Q: The target is a Peptidase S24/S26A/S26B/S26C domain-containing protein from Gammaproteobacteria.

Target sequence: MDLNQALIRHPSATFILIAAGESMIDAGIHPGDKLIVDRSVEAVDGKIVIAALEGELTVKRLSRKANRVQLLPANPKFKSIDITEDSEMVIWGVVMNIIHTPS

Starting minibinder: QKVTKKEVDEQEKELKKEMKKAGIKVEKLKIQPGGDKYIEMLLNVEAIKNKKIVKMLTKFLDKAFKYLEQQAQ

A model of the two together, with the target as the first chain:
Amino acid sequence: MDLNQALIRHPSATFILIAAGESMIDAGIHPGDKLIVDRSVEAVDGKIVIAALEGELTVKRLSRKANRVQLLPANPKFKSIDITEDSEMVIWGVVMNIIHTPS
Amino acid sequence: QKVTKKEVDEQEKELKKEMKKAGIKVEKLKIQPGGDKYIEMLLNVEAIKNKKIVKMLTKFLDKAFKYLEQQAQ
């Protein structure tokens, strides 16, 4: 089996990024990890997303509950981010796989 | 309207030039060649804090994926 076939379900909607921060450590995302991201997957509550927010790229868990949208870290040292009507947020896609290369 | 490979390549070149001007290192930013085509953006999430660059990256993604969707049909 080709690794691309195993990990990339929608090639024409998939891109790969590198994690740089520590905000998602408790979700298993460490600095240097490759993130396989699919823009065709609906970003529903609980998904880990890549978002462009206020001119920054970030990886966070999306919370969509009632009238409140938040970007949640998976690290107690980081704060949640409330998304309001005035926020400039574009969701790039949903993280489908995390590729960690042990050192 | 159809997106051509040339249009994607030109936008990639412009984006790389702007990223270099902003001091942002880009290891790889292109459509993966060969079989199943996907986009490699080997750049650090959360290390990019530049509104112009983030908007250009977003536009590049939209155009590149539109091109890839056309190729898959």

A: All structures and changes in binding described here are computed predictions, not measurements.

Q: What do Leu43Tyr, Asp62Arg and Glu69Gly do to the starting binder?

A: Together they are predicted to impair binding. Tyr43 adds packing against target Leu17, but the second helix loses its salt bridge from Asp62 to target Arg39. Glycine at 69 may also loosen that helix. The starting design stays.

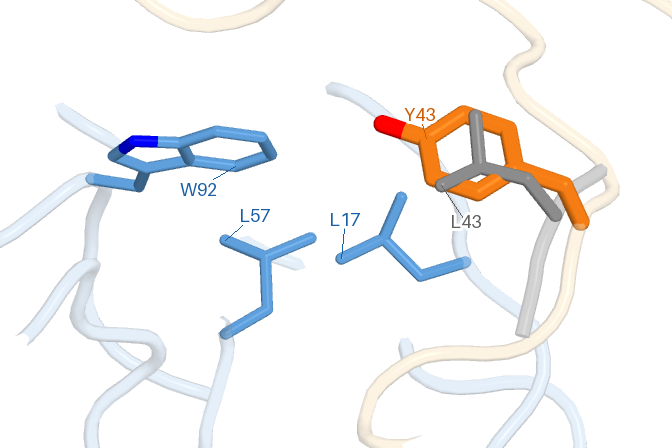
Leu43Tyr near target Leu17, Leu57 and Trp92, with the old side chain gray, the new one orange and target residues blue. The close-ups each come from a single predicted structure, whose polar contacts are dashed; the discussion ignores those that don't recur across predictions.

Q: What about Leu43Phe, Asn44Glu and Ala72Gln?

A: This candidate is expected to be a much stronger binder and becomes the best design so far. In the binder's loop, Phe43 keeps the backbone hydrogen bond to target Ile18 and adds nonpolar contact with Leu17. Glu44 lies against target Ala20, as asparagine did, while Gln72 hydrogen-bonds to target Ser12. No substitution can be credited alone, and all three carry forward.

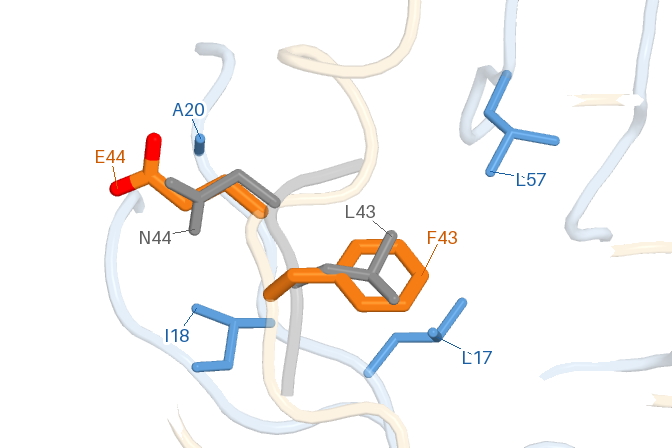
Leu43Phe and Asn44Glu beside target Leu17, Ile18 and Ala20.

Q: And Val54Ile, in the second helix?

A: Predicted binding is essentially unchanged. The larger side chain reaches target Ala52 as well as Gly55 and Glu56, to no evident benefit, so valine stays.

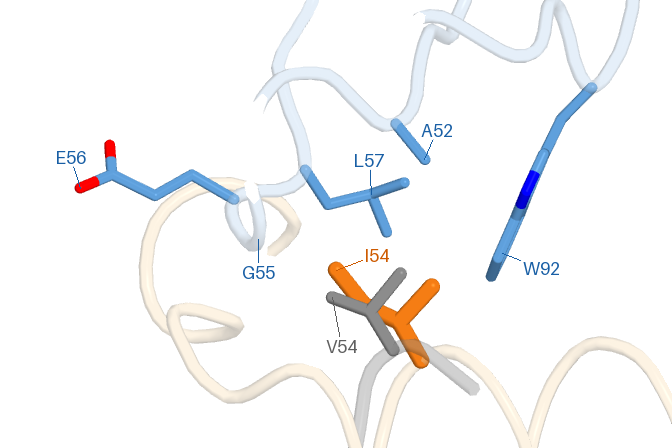
Val54Ile with target Ala52, Gly55 and Glu56.

Q: How do Leu42Ala, Ile48Asp and Phe65Asn fare?

A: They are predicted to impair binding severely. Ala42 hardly reaches target Ile16 and Ile18, and Asp48 loses both packing and a backbone hydrogen bond with target Leu57. Asn65 hydrogen-bonds to target Ser12 and Arg39 but gives up the ring's broad contact there. Lost nonpolar packing is the likely cost.

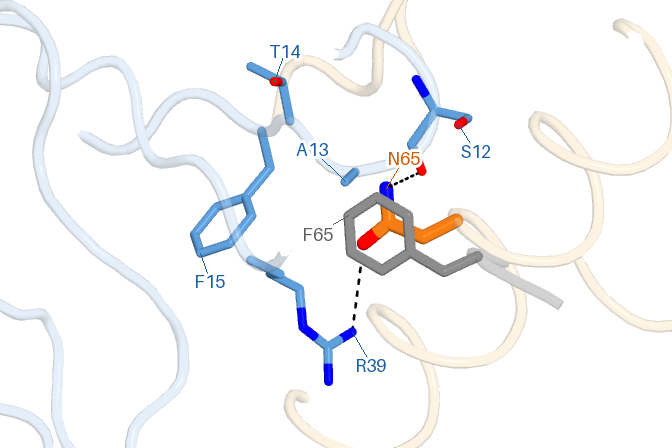
Phe65Asn near target Ser12, Phe15 and Arg39.

Q: What happens with Met41Phe, in the second strand?

A: A weaker binder is expected. Both side chains touch target Phe15, Leu17 and Trp92, though neighboring Leu42 now loses contact with target Ile16. Flexible methionine may fit this space better than a rigid ring.

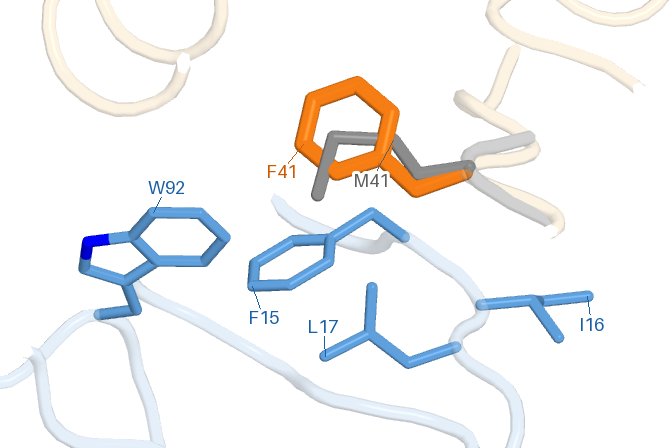
Met41Phe among target Phe15, Leu17 and Trp92.

Q: And Phe43Leu, Ile48Val and Leu61Ala together?

A: The combination is predicted to impair binding. Leu43 gives up the contact with target Leu17. Val48 still meets target Leu57, and Ala61 still meets target Phe15 and Trp92, but these smaller side chains probably fill the interface less well.

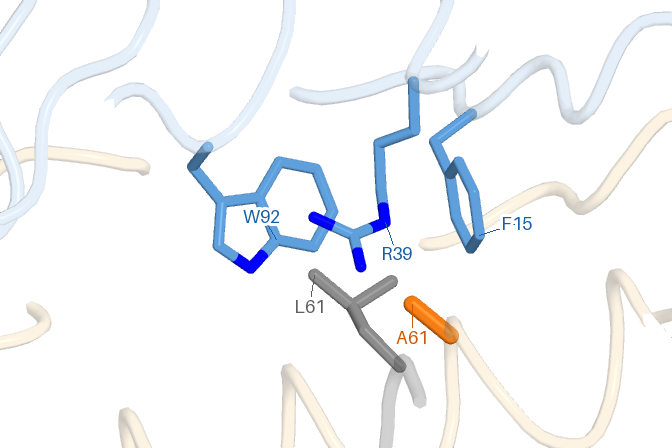
Leu61Ala facing target Phe15, Arg39 and Trp92.

Q: What does Glu44Asp do?

A: It is expected to make a weaker binder. Aspartate keeps the negative charge and the contact with target Ala20, so the contacts leave this result unexplained.

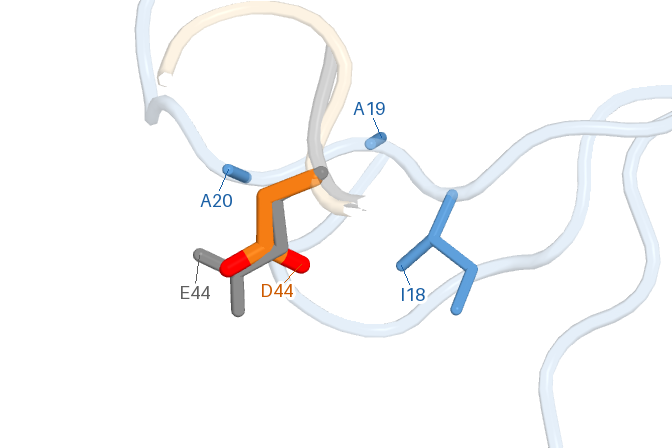
Glu44Asp beside target Ile18, Ala19 and Ala20.

Q: How about Leu42Val, Lys49Arg and Thr58Tyr?

A: This candidate is expected to be a far weaker binder. Arg49 gains a salt bridge to target Glu56, and Tyr58 settles against target Val90 and Trp92. However, Val42 keeps only target Ile18, losing Ile16 and Lys34, and binder Met41 and Ile48 also lose packing. The additions apparently cannot offset these losses.

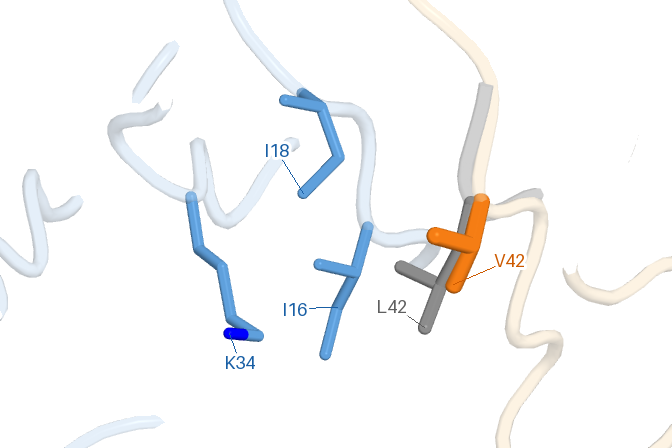
Leu42Val with target Ile16, Ile18 and Lys34.

Q: What comes of Ile39Val, Leu42Ala and Asp62Glu?

A: They are predicted to impair binding greatly. Val39 preserves the backbone pairing with target Thr14 and Ile16 and the contact with Phe15. The likelier causes are Ala42, which loses nearly all of leucine's packing, and Glu62, which lacks the salt bridge to target Arg39 despite keeping the charge.

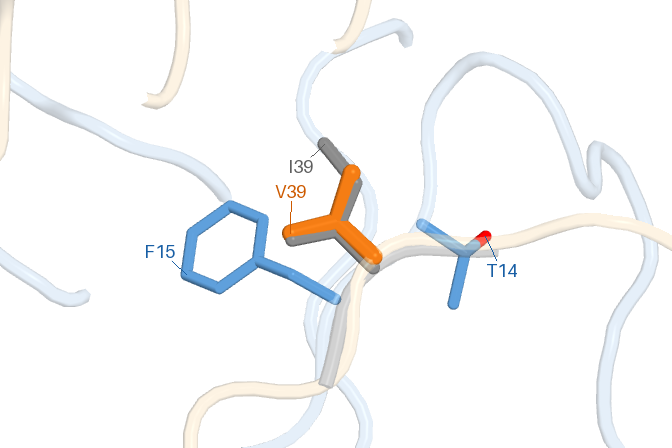
Ile39Val beside target Thr14 and Phe15.

Q: And Ile39Ser, Leu42Glu and Phe65Ile?

A: A much weaker binder is expected. Ser39 and Ile65 both lose contact with target Phe15, and Ile65 retains only target Ala13. Glu42 forms a salt bridge with target Lys34 but leaves Ile16. Polar or smaller side chains seem poor partners for this largely nonpolar strand of the target.

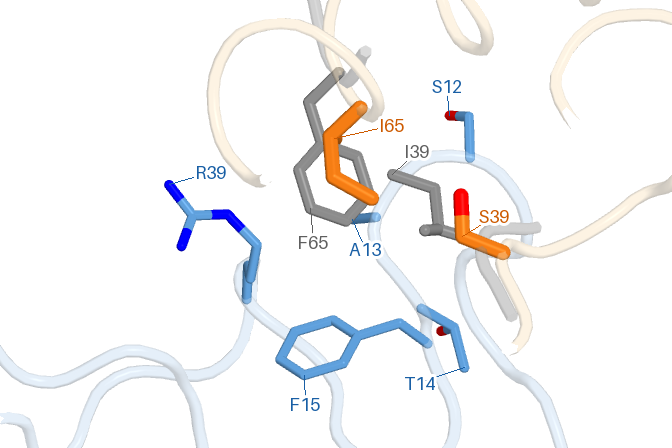
Phe65Ile and Ile39Ser around target Ala13, Thr14 and Phe15.

Q: What is the effect of Glu40Asn?

A: It is predicted to improve binding and joins the best design so far. This strand position only grazes target Ile16 before and after. Removing a negative charge may help, but the contacts offer no explanation.

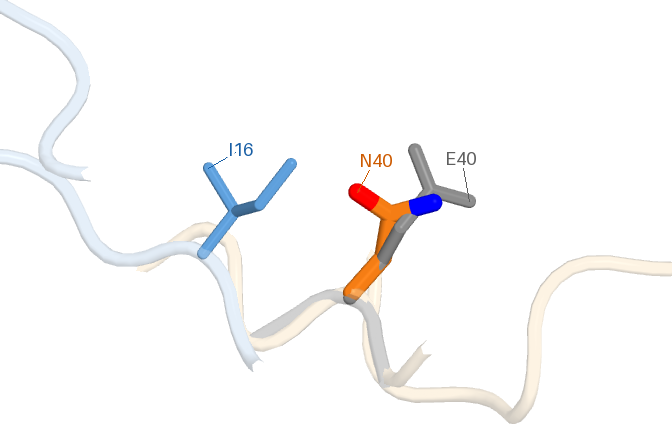
Glu40Asn near target Ile16.

Q: How does Asp36Arg do, in the loop before that strand?

A: The candidate is expected to be about as strong a binder as before. Aspartate touches only target Pro11, whereas arginine also reaches Gln5 and hydrogen-bonds to the backbone of Ile8. These exposed contacts may be worth little, and Asp36 stays.

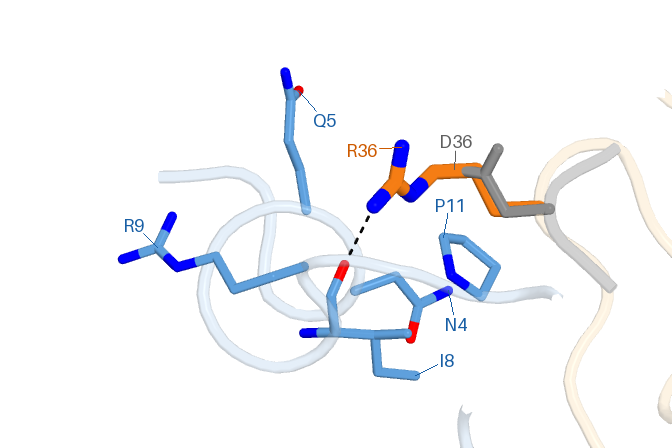
Asp36Arg with target Gln5, Ile8 and Pro11.

Q: What about Glu46Phe?

A: This substitution is predicted to impair binding sharply. Glutamate hydrogen-bonds to the backbone of target Ala20 and Gly21. The ring loses those bonds and instead presses against target residues including Leu35, Ile50 and Val59, while binder Asn50 loses its backbone bond to target Gly55. The loop's hydrogen bonds seem to matter more than the added packing.

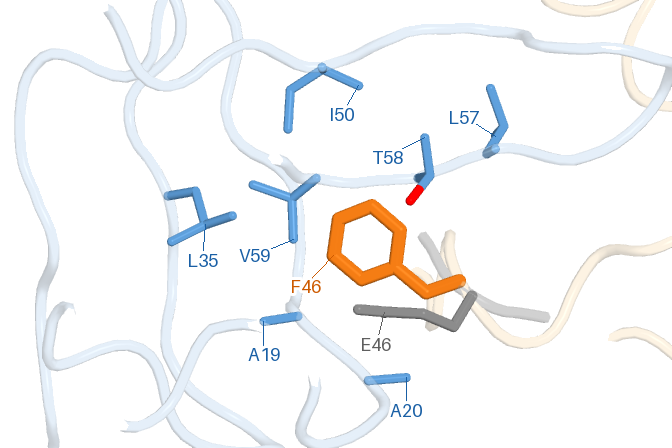
Glu46Phe among target Ala20, Leu35, Ile50 and Val59.

Q: And Asp36Trp?

A: It is expected to give a weaker binder. Tryptophan spreads over target Asn4, Gln5, Ile8 and Pro11, but binder Tyr38 loses its contact with that proline. The bulky ring may be displacing a useful neighbor.

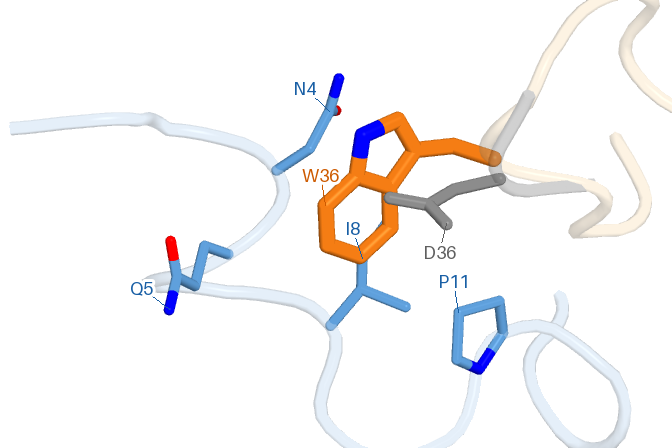
Asp36Trp against target Asn4, Gln5, Ile8 and Pro11.

Q: What do Glu27Val, Phe43Ser and Glu46Asp do?

A: They are predicted to impair binding heavily. Val27, in the first strand, gains contact with target Ile18, but Ser43 loses target Leu17. Asp46 trades the backbone bonds at target Ala20 and Gly21 for hydrogen bonds to Leu57, Thr58 and Val59 and a salt bridge to Lys60. Losing the ring, rearranging the loop or both could be responsible.

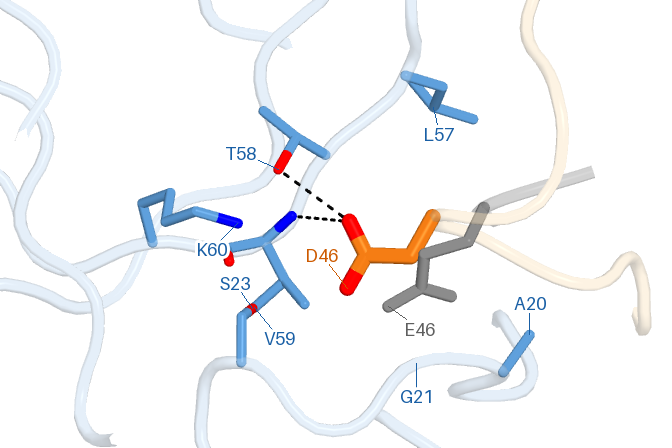
Glu46Asp near target Gly21, Thr58, Val59 and Lys60.

Q: How do Met41Val, Ile48Gln and Phe65Leu turn out?

A: The result is expected to be a far weaker binder. Val41 loses target Phe15 and Trp92, and Leu65 keeps only target Ala13 and Arg39. Gln48 retains the contacts with target Leu57. With binder Ile39 also leaving Phe15, the loss of cover on that ring is a plausible cause.

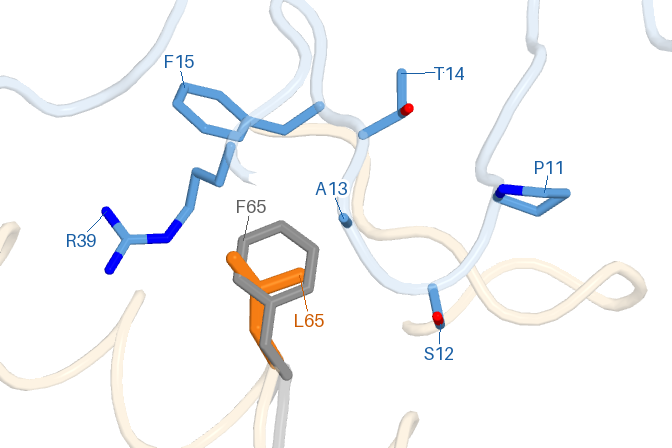
Phe65Leu near target Ala13, Phe15 and Arg39.

Q: What does Lys63Leu change?

A: It is predicted to leave binding much the same. Neither side chain at this helix position makes lasting contact with the target, and lysine stays.

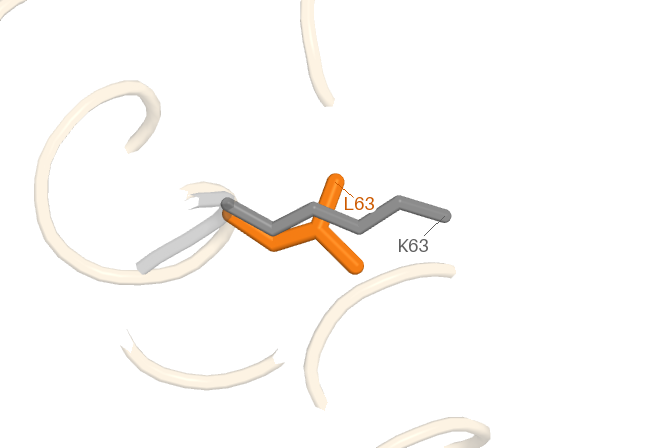
Lys63Leu, with no target residue close enough to draw.

Q: And Glu12Arg, Asp36Arg and Lys37Pro?

A: The candidate is expected to be a stronger binder, and all three substitutions are kept. Arg36 hydrogen-bonds to target Asn4 and the backbone of Ile8, and rests against Gln5 and Pro11. Arg12, in the first helix, makes no lasting target contact, and Pro37 only brushes target Pro11 and Ser12, as lysine did. Since Asp36Arg alone makes little difference, its companions seem to matter, perhaps by stiffening the loop or shifting the overall charge.

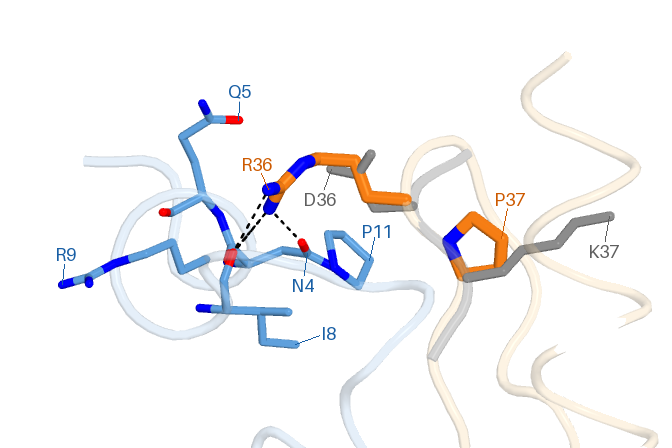
Asp36Arg and Lys37Pro beside target Asn4, Gln5, Ile8 and Pro11.

Q: Which design is best overall?

A: The one just described, which is expected to be a much stronger binder than the start. It carries Glu12Arg, Asp36Arg, Lys37Pro, Glu40Asn, Leu43Phe, Asn44Glu and Ala72Gln.

Final sequence: QKVTKKEVDEQRKELKKEMKKAGIKVEKLKIQPGGRPYINMLFEVEAIKNKKIVKMLTKFLDKAFKYLEQQQQ

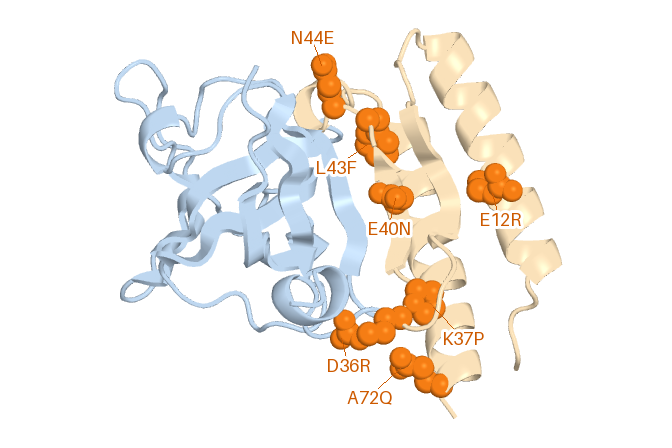
The whole final complex, with the target pale blue, the binder pale orange and side chains that differ from the start as orange spheres.

Q: What does this target want from a binder?

A: The predictions favor a strand and loop whose backbone pairs with target Thr14, Ile16 and Ile18 through binder positions 39, 41, 43 and 45, then with target Leu57 and Gly55 through 48 and 50. Nonpolar side chains cover the surrounding surface: Ile39, Met41, Leu61 and Phe65 around target Phe15, Tyr38 and Leu42 on Ile16, Phe43 and Val45 on Leu17, and Ile48 on Leu57. Every candidate replacing Leu42 or Phe65 is predicted to be far weaker, though each carries other substitutions too.

At the edges, the predictions favor glutamate at binder positions 44 and 46, near target Ala20 and Gly21, Asp62 opposite target Arg39, and asparagine over glutamate at 40. Gln72 and Arg36 add hydrogen bonds, but improve predicted binding only as parts of combinations. The changes to avoid are shrinking the nonpolar side chains or making them polar, and placing tryptophan at 36 or phenylalanine at 41 or 46, even where that adds contacts.